Antibody recognition of ribosomal protein uL10

The target is large ribosomal subunit protein uL10, and the binder is an antibody Fv. A computational model predicts each interface and judges each change in binding, so neither structures nor outcomes are measured.

Target sequence: MPTDAKIRRVDDLKDRLERSSITVAADYTGISVNEMTDLRRRMREAGVDFTVVKNTLTYLASEAAGRPQVREIVQGPTVIAFGYDDPLNVARAISDYIRTTRSALSIRGAVMGDGPVLPPGDVTRMASLPPKPQLVATLLGQLQSPLQRLLGVLNGPLRNLDGVLQARIRQMESPEPSE

Starting design: VH: QVQLVQSGAEVKKPGSSVKVSCKASGGSIRDSALSWVRQAPGQGLEWMGWIFPMEDMTNYAQKFQGRVIITADESSNTAYMELNSLKSEDTAVYYCAKDLRLTYGPGPSYLPIALDIWGQGTMVTVSS VL: DIVLTQTPLSLPVSLGDQASISCRSSQSLLDSNGNTYLHWYLQKPGQSPKLLIYKVSNRASGVPDRFSGSGSGTDFTLKISRVEAEDLGVYFCSQDDFLRYTTFGAGTKLELK

A model of the two together, with the target as the first chain:
């Protein structure tokens, strides 16, 4: 790739990183050309901005975007999924793809805004959150400290979910009709 | 830390070429961008171009496009600047300089920022 | 290309004086991410340039705190709070357009009266 094209690619990645609400990185080792084509199509249908990256160009872009921690999740053969609105949508799209196709695609982690690196497990837990907390009873059995911390990091929409979950937990812990 | 040592002074005739070397020690030439900057006698600094060997990226100032070739040999840890079709106006001291390496959270920065380490300079005189 | 204009071109001082050097850009150096890659170098007689200040106001390693940089947009200033003999030489400002090109100002010679 000529130097000018590489510079344009770095500028493009920088812009995506700056605009993103979440950046999810995954290892595509073992992914066939046909599977990659299908993955791109599914991400597009889910509204996820998805691309294969060259790691060193991504390091340059992430440093220029003020998000150098992105380097921690961009090692080896890497694809990136960018979300610009709802970060849970991105986490779900990738996790659902992996689960339903039994893909070798492996989540390496995510970065939300300029925040800390989220490990793969946290991304997977984000994928199990509903868009709205209408299924509170189903979620109460899955509530854990890491999820509480993630809800604190995720702005706006999930604060209502946390409040509802906390209220439900208290209700379940103390519902005993005492006679 | 990193040091840059350049080849010795050269006297050239108009129309010929010069190739100046810049050997790095105390660090790899590969790990950050390296620029060439020249300074005519009594004049200011003029950027010629840079190379980032890790990505095989080069870029040249428009004034020198087509006349300058910047290369790197990672096995010898040496960068080169070749300037062709020399004119008397090319008489100058030629410097190599490596970009500042800052530390961000996950490690040393690759981002070119500013020219931190400079070679000692190589005088190239073009005269008939 | 971006043109950097330095003033004054020559600045005679006495040791202990405060010195101020201006660098003006032909267009704003503020990039879309809020970064400004404006730097200052000192070249002492017979020596290679030395980085003093990078990204407007950050002192390079080993640079005394009597050197400070400031500015935004198109106007930038290097100040020396108390000039010492070792500060004499030519000061250059420069700008970098990320991975594309670098330009330098013409220089300001700091010299004894």
């Amino acid at each position: 790739m000529p130097t000018d094209a590489k510079i344009r690619r770095v500028d493009d990645l920088k812009d995506r990183l700056e605009r993103s609400s979440i950046t999810v990185a995954a290892d595509y080792t073992g992914i066939s050309v046909n599977e990659m084509t299908d993955l791109r199509r599914r991400m597009r249908e889910a509204g996820v901005d998805f691309t294969v990256v060259k790691n060193t160009l991504t390091y340059l872009a992430s440093e220029a975007a003020g998000r150098p921690q992105v380097r921690e999740i961009v090692q080896g053969p890497t694809v990136i999924a960018f979300g610009y609105d709802d970060p849970l949508n991105v986490a779900r799209a990738i996790s659902d793809y992996i689960r339903t196709t039994r893909s070798a695609l492996s989540i390496r982690g995510a970065v939300m805004g300029d925040g800390p690196v989220l490990p793969p497990g946290d991304v997977t837990r984000m994928a199990s959150l509903p868009p709205k907390p209408q299924l509170v009873a189903t979620l109460l059995g899955q509530l854990q400290s890491p999820l509480q911390r993630l809800l604190g990091v995720l702005n706006g929409p999930l604060r209502n979910l946390d409040g509802v979950l906390q209220a439900r937990i208290r209700q379940m812990e103390s519902p005993e009709p005492s006679e | 830390q990193v040091q840059l040592v350049q080849s010795g002074a050269e006297v050239k005739k108009p129309g010929s070429s010069v190739k100046v070397s810049c050997k790095a020690s105390g660090g790899s030439i590969r790990d950050s961008a390296l620029s060439w900057v020249r300074q005519a006698p009594g004049q200011g600094l003029e950027w010629m171009g840079w190379i980032f060997p890790m990505e095989d990226m080069t870029n040249y100032a428009q004034k020198f496009q087509g006349r300058v070739i910047i290369t790197a040999d990672e096995s010898s840890n040496t960068a080169y600047m070749e300037l062709n079709s020399l004119k008397s106006e090319d008489t100058a001291v030629y410097y190599c300089a490596k970009d500042l390496r800052l530390t961000y959270g996950p490690g040393p920065s690759y981002l070119p920022i500013a020219l931190d380490i400079w070679g000692q300079g190589t005088m190239v005189t073009v005269s008939s | 290309d971006i043109v950097l204009t330095q003033t004054p071109l020559s600045l005679p001082v006495s040791l202990g004086d405060q010195a101020s050097i201006s660098c003006r850009s032909s267009q704003s150096l503020l990039d879309s991410n809020g970064n400004t890659y404006l730097h200052w170098y000192l070249q002492k007689p017979g020596q290679s340039p030395k980085l003093l200040i990078y990204k407007v106001s950050n002192r390079a390693s080993g640079v005394p705190d009597r050197f400070s940089g400031s500015g935004s947009g198109t106007d930038f200033t290097l100040k020396i709070s108390r000039v010492e003999a070792e500060d004499l030489g030519v000061y250059f400002c420069s700008q970098d357009d990320f991975l594309r090109y670098t330009t330098f100002g013409a220089g300001t010679k700091l010299e004894l009266k």

Residues are numbered sequentially along each chain. The starting design lies across a largely helical face of the target. Heavy-chain CDR-H2 meets target T3, K6, K54, T56, L57 and L60, while CDR-H3 covers target Y59, E63, A64, P68, R71 and E72. The light chain reaches target E18 through CDR-L1, and V10, D11 and A64 through CDR-L3. Each candidate is made from, and compared with, the best design so far, called the incumbent.

1. Heavy-chain F52->D replaces a ring that packs against target L60. The candidate is predicted to bind much more weakly, and no reliable pose emerges. A short, charged side chain is probably a poor partner for leucine, since it gives up nonpolar contact and is costly to remove from water.

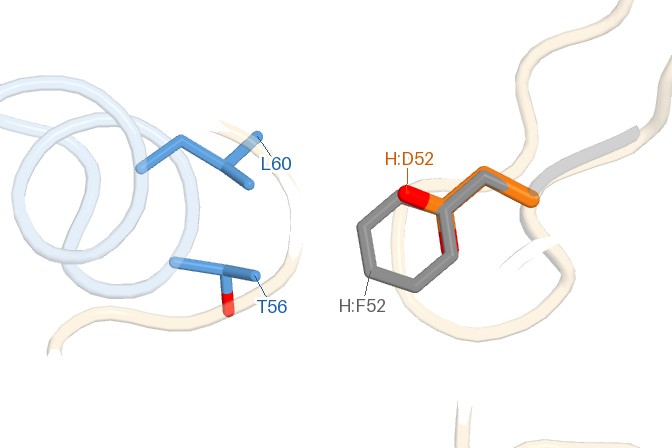
Heavy-chain F52->D is overlaid on the incumbent's pose near target T56 and L60, with the old side chain gray, the new one orange and target residues blue. Dashes in these pictures mark polar contacts in a single prediction; the text follows the consensus of the predictions, so the two can differ.

2. Heavy-chain Y104->L + light-chain R100->L changes a tyrosine resting on target E63 and P68 and an arginine forming a salt bridge with target D11. The modelled interaction gets far weaker, and the binder cannot be placed with confidence. Leucine reproduces neither the broad ring nor the positive charge, and either loss could be responsible.

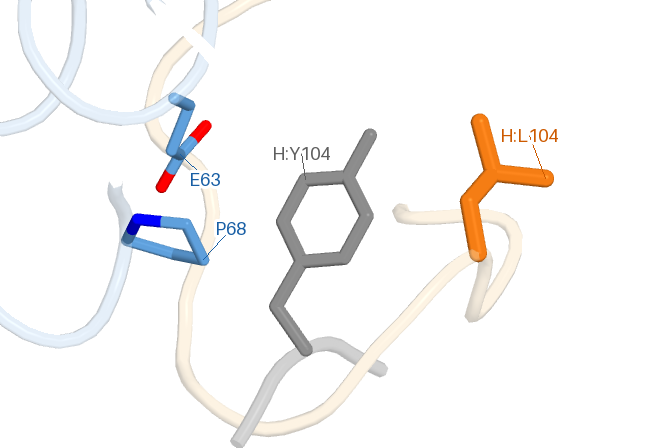
Heavy-chain Y104->L is overlaid on the incumbent's pose beside target E63 and P68.

3. In light-chain N33->Y + F98->V, the original asparagine touches and hydrogen-bonds to target E18, and the phenylalanine packs against target V10 and A64. The pair is expected to reduce affinity sharply, with the pose left uncertain. Tyrosine may be too bulky for the site near E18, although the valine's share cannot be separated.

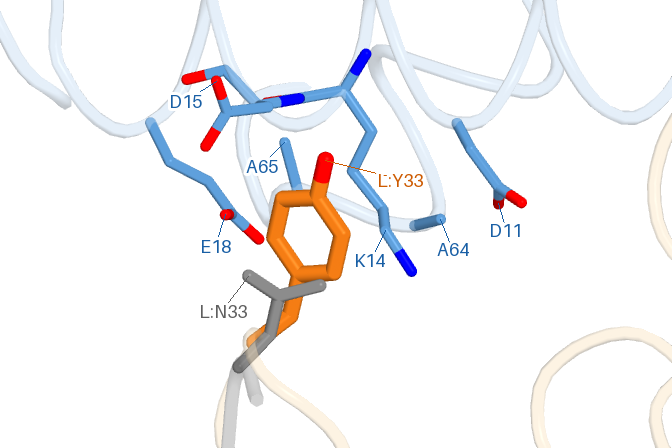
Light-chain N33->Y is overlaid on the incumbent's pose among target K14, E18, A64 and A65.

4. Heavy-chain F52->N puts a neutral amide in place of the ring against target L60. Predicted binding is much weaker, again without a dependable pose. Because aspartate and asparagine both fare badly, charge alone is an unlikely explanation. The position seems to need size or hydrophobic character.

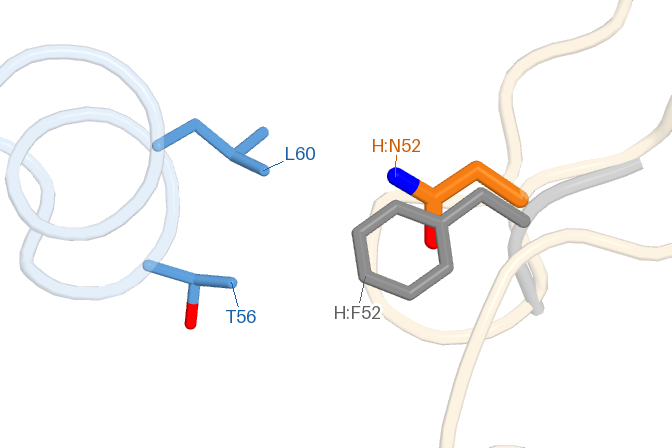
Heavy-chain F52->N is overlaid on the incumbent's pose near target T56 and L60.

5. Heavy-chain Y110->D alters a residue that packs against target Y59 and R71, hydrogen-bonds to R71, and uses its backbone to bond to target E63. The modelled interaction gets weaker, and its geometry is unresolved. Aspartate could in principle pair with R71, but it sacrifices the aromatic surface and brings negative charge near E63, which may cost more.

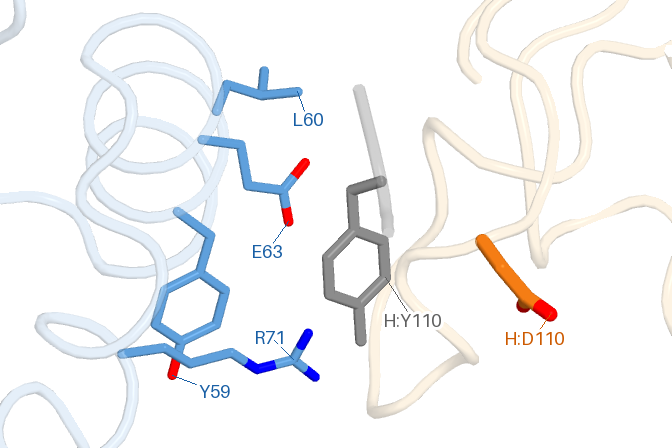
Heavy-chain Y110->D is overlaid on the incumbent's pose among target Y59, L60, E63 and R71.

6. Heavy-chain D56->I + L111->I changes an aspartate that only grazes target T3 and K6, and a leucine that packs against target E63 and A64 and makes a backbone hydrogen bond to E63. This candidate is predicted to bind far more weakly, with no trustworthy pose. Isoleucine branches closer to the backbone than leucine and might disturb the fit at E63. Removing an acid near K6 could also matter.

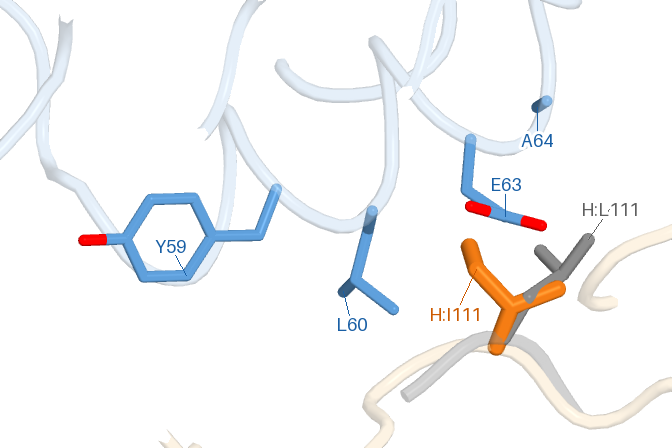
Heavy-chain L111->I is shown with target Y59, L60, E63 and A64.

7. Heavy-chain P106->K + light-chain D96->T replaces a proline lying against target R71 and E72 and an aspartate with no steady target contact. The pair is expected to enhance affinity, and the candidate becomes the incumbent. The lysine merely brushes E72, and the threonine makes no lasting contact. Elsewhere, heavy-chain T58 adds a hydrogen bond to target T3, and heavy-chain N59 and Y110 gain packing on target I7 and E63, respectively. Heavy-chain S109 loses its bond to E63. The new side chains' contacts do not explain the gain, which may come from loop adjustment.

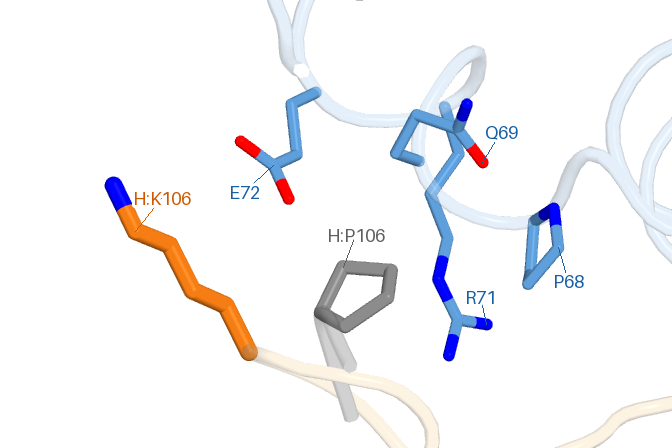
Heavy-chain P106->K is shown with target P68, Q69, R71 and E72.

8. Heavy-chain M54->H + M57->H exchanges two methionines, the first against target T56 and the second against target K6, I7 and L60. The modelled interaction gets much weaker, and no convincing pose is found. Histidine is stiffer and more polar than methionine and may fit poorly against I7 and L60, but this candidate cannot distinguish the two mutations.

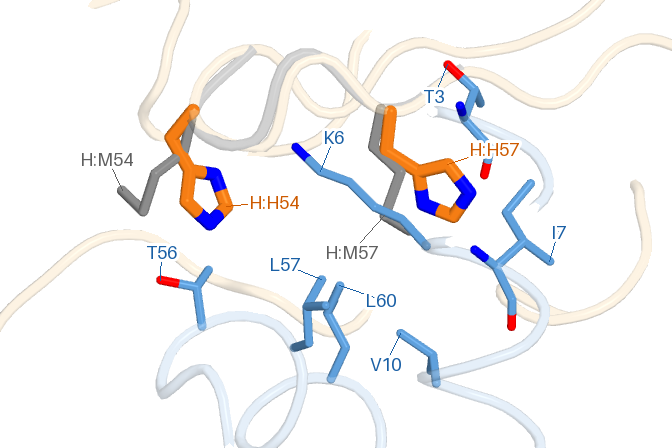
Heavy-chain M54->H + M57->H is overlaid on the incumbent's pose near target K6, I7, T56 and L60.

9. Light-chain N33->S shortens a residue that, in the incumbent, hydrogen-bonds to the backbone of target A64 and A65 and packs against A65 and G66. The candidate is predicted to bind much more tightly and takes over as incumbent. Serine bonds to target E18 through both backbone and side chain while still touching A65. Light-chain D31 gains a salt bridge with target K14, and light-chain N35 bonds to the backbone of A64. Heavy-chain M57 gains contact with target T3, although the new T58 and N59 contacts from candidate 7 disappear. A small hydrogen-bond donor probably lets CDR-L1 settle against the target, consistent with the poor showing of the tyrosine-containing pair.

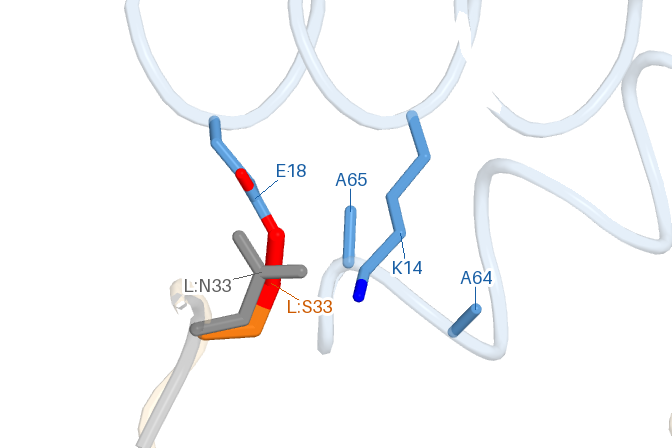
Light-chain N33->S is shown with target K14, E18, A64 and A65, the old binder overlaid on the new pose.

10. Heavy-chain Y110->R + light-chain N35->W changes the tyrosine now packed against target Y59, E63 and R71 and the asparagine bonded to the backbone of target A64. A large drop in affinity is predicted, and the binding mode is uncertain. Arginine may be repelled by R71, and tryptophan may crowd CDR-L1. Although the causes are entangled, the result agrees with candidate 5 in suggesting that heavy-chain position 110 prefers a ring to a charge.

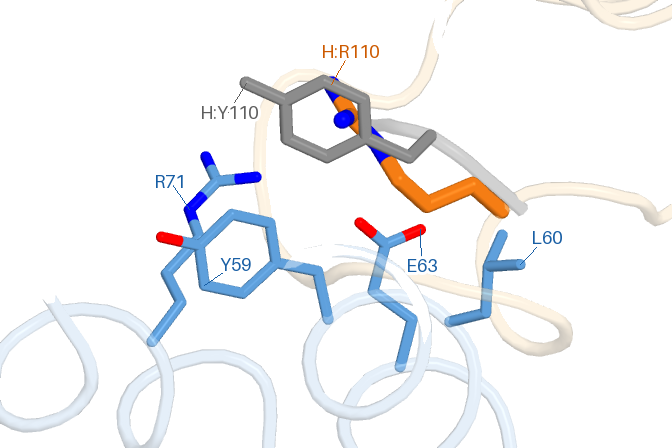
Heavy-chain Y110->R is overlaid on the incumbent's pose among target Y59, L60, E63 and R71.

11. Heavy-chain Y104->F + light-chain Y37->W alters two tyrosines. The first packs against target E63 and P68 and bonds through its backbone to target R71, while the second scarcely reaches target A64. The candidate is predicted to bind more weakly. Phenylalanine lies against target P68, Q69 and R71 without the E63 contact or backbone bond. Tryptophan remains marginal, and light-chain N35 loses its bond to A64. The missing hydroxyl may let the ring shift, or the larger tryptophan may displace CDR-L1.

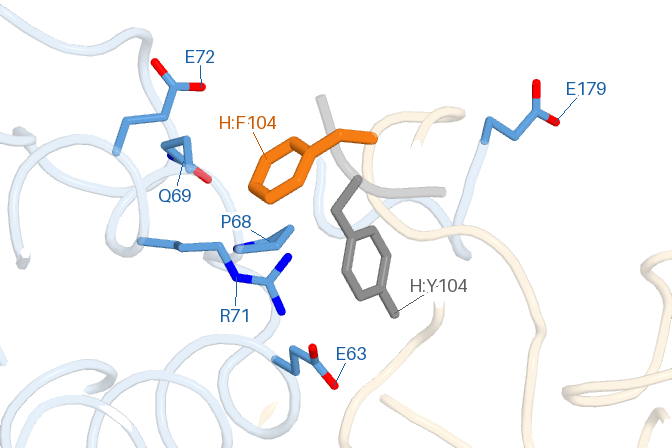
Heavy-chain Y104->F is shown with target E63, P68, Q69, R71 and E72.

12. Light-chain S32->V replaces a serine that hydrogen-bonds to target E18. The modelled interaction gets far weaker, and the model settles on no clear pose. Valine has no hydroxyl to offer the carboxylate and adds branched, nonpolar bulk beside it. This single mutation suggests that E18 needs small polar partners.

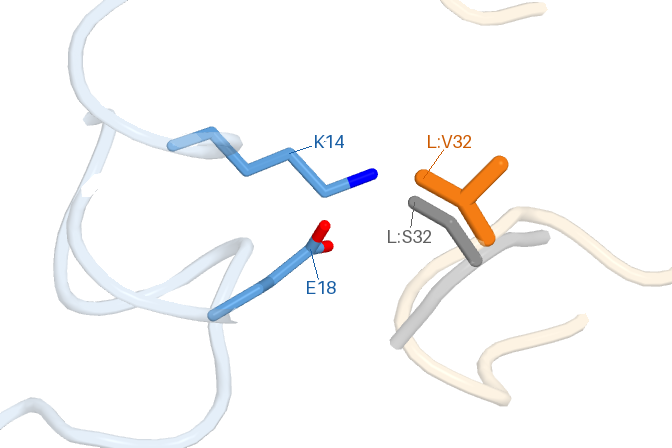
Light-chain S32->V is overlaid on the incumbent's pose beside target K14 and E18.

13. Heavy-chain D56->T + light-chain L99->Y changes the aspartate at the fringe of target T3 and K6 and a leucine packed against target I7 and V10. The pair is expected to reduce affinity greatly. Threonine only skims T3, whereas tyrosine keeps the leucine's contacts and also touches and hydrogen-bonds to target D11. Further contacts form with target L60, E63 and A65, but heavy-chain M57 and T58 lose their hold on T3, and the salt bridge from light-chain D31 to target K14 breaks. The larger ring may gain local contacts by shifting the whole binder, though loss of the aspartate could contribute.

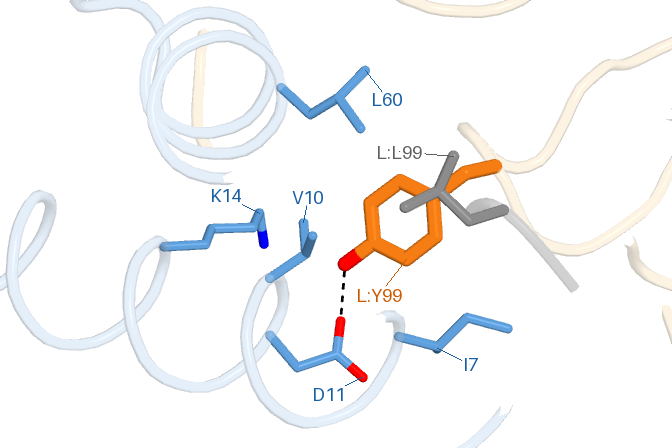
Light-chain L99->Y is shown with target I7, V10, D11, K14 and L60.

14. Heavy-chain G107->Y + light-chain F98->P replaces a glycine whose backbone bonds to target R71 and a phenylalanine touching target V10, D11, K14 and A64. The modelled interaction gets stronger, and both mutations enter the incumbent. Tyrosine packs against target R71 and E72, while proline has no steady target contact. Heavy-chain F52 gains packing on target T56, and light-chain L99 on target L60. The new ring plausibly covers the aliphatic parts of R71 and E72, and proline may reshape CDR-L3. Neither earns the credit alone, but the phenylalanine is dispensable in this combination.

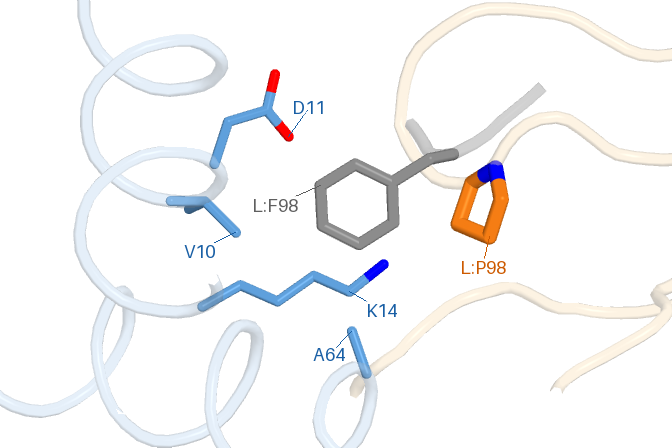
Light-chain F98->P is shown with target V10, D11, K14 and A64.

15. Heavy-chain E55->M + S109->M changes a glutamate with many partners and a serine that hardly touches target E63. The glutamate forms salt bridges with target K6 and K54, hydrogen-bonds to T56, packs against K54, T56 and L57, and bonds to K6 through its backbone. The candidate is predicted to bind more tightly and becomes the incumbent. Heavy-chain M55 keeps the backbone bond and packs against target T56 and L60, while M109 rests on E63. Heavy-chain D56 now forms a salt bridge and backbone bond with K6. Heavy-chain F52 loses its packing on T56 and L60, and Y104 trades target E63 for Q69. Added nonpolar contact probably outweighs the lost polar bonds, helped by the neighboring acid taking over at K6.

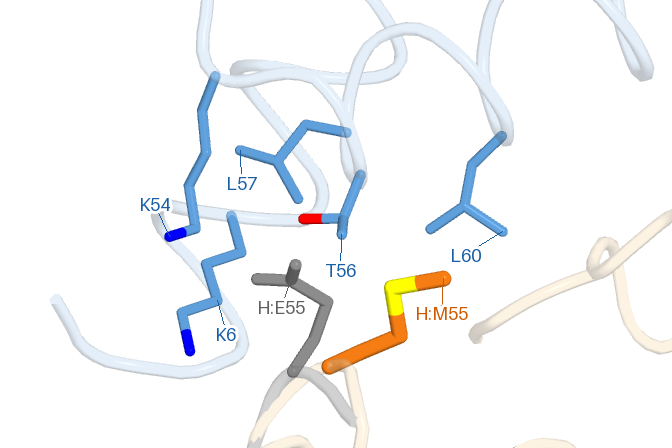
Heavy-chain E55->M is shown with target K6, K54, T56, L57 and L60.

16. Heavy-chain M54->H changes a methionine that by now only grazes target T56. Predicted binding is essentially unchanged, and the incumbent stays. Histidine is just as peripheral, which probably explains the tolerance. This points toward heavy-chain M57->H as the costly mutation in candidate 8, although position 54 was in closer contact then.

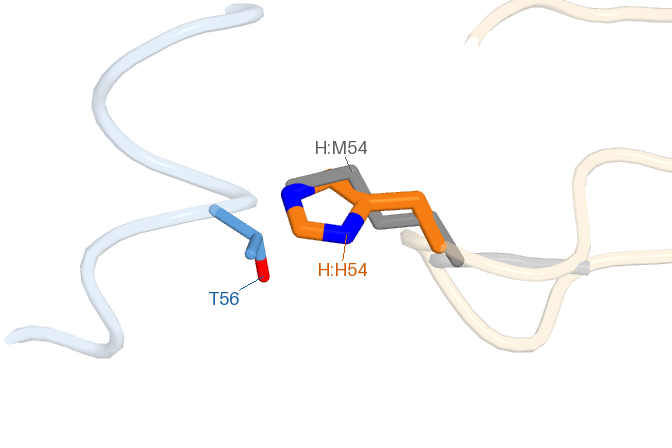
Heavy-chain M54->H is shown beside target T56.

The best design overall is candidate 15, carrying heavy-chain E55->M + P106->K + G107->Y + S109->M and light-chain N33->S + D96->T + F98->P. It is predicted to bind much more tightly than the starting design, and its interface is modelled with confidence.

Final design: VH: QVQLVQSGAEVKKPGSSVKVSCKASGGSIRDSALSWVRQAPGQGLEWMGWIFPMMDMTNYAQKFQGRVIITADESSNTAYMELNSLKSEDTAVYYCAKDLRLTYGKYPMYLPIALDIWGQGTMVTVSS VL: DIVLTQTPLSLPVSLGDQASISCRSSQSLLDSSGNTYLHWYLQKPGQSPKLLIYKVSNRASGVPDRFSGSGSGTDFTLKISRVEAEDLGVYFCSQTDPLRYTTFGAGTKLELK

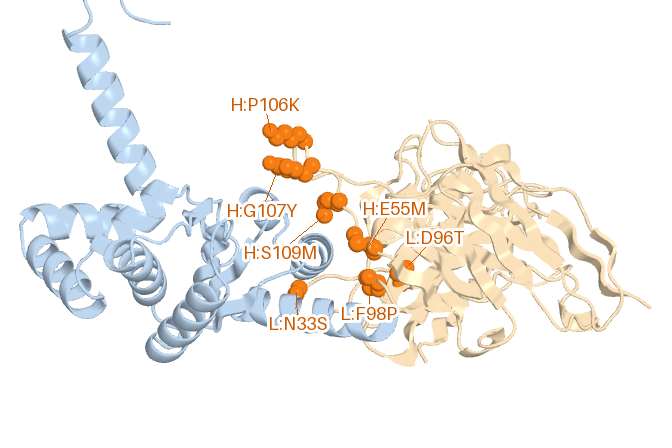
The final complex shows the target in pale blue, the binder in pale orange and side chains that differ from the start as orange spheres.

The predictions favor small polar side chains facing target E18, most clearly serines at light-chain 32 and 33. Around them, the favored design pairs light-chain D31 with target K14, light-chain R100 with target D11, and light-chain N35 with the backbone of target A64.

Across target T3, K6, I7, V10, T56 and L60, the predictions favor aliphatic packing from heavy-chain M55 and M57 and light-chain L99, with heavy-chain D56 answering the charge of K6. Along target Y59, E63 and P68 to Q75, they favor tyrosines at heavy-chain 104, 107 and 110, together with M109 and L111. Backbone bonds from heavy-chain 110 and 111 to E63 help anchor this loop. Many of these preferences rest on paired mutations and are correspondingly less certain.

The predictions argue against bulky or nonpolar residues beside target E18, charged replacements for heavy-chain Y110, and small polar replacements for heavy-chain F52, although that ring no longer packs on the target in the final design. Above all, they favor side chains that let the neighboring loops keep their fit, even at the price of an individual contact.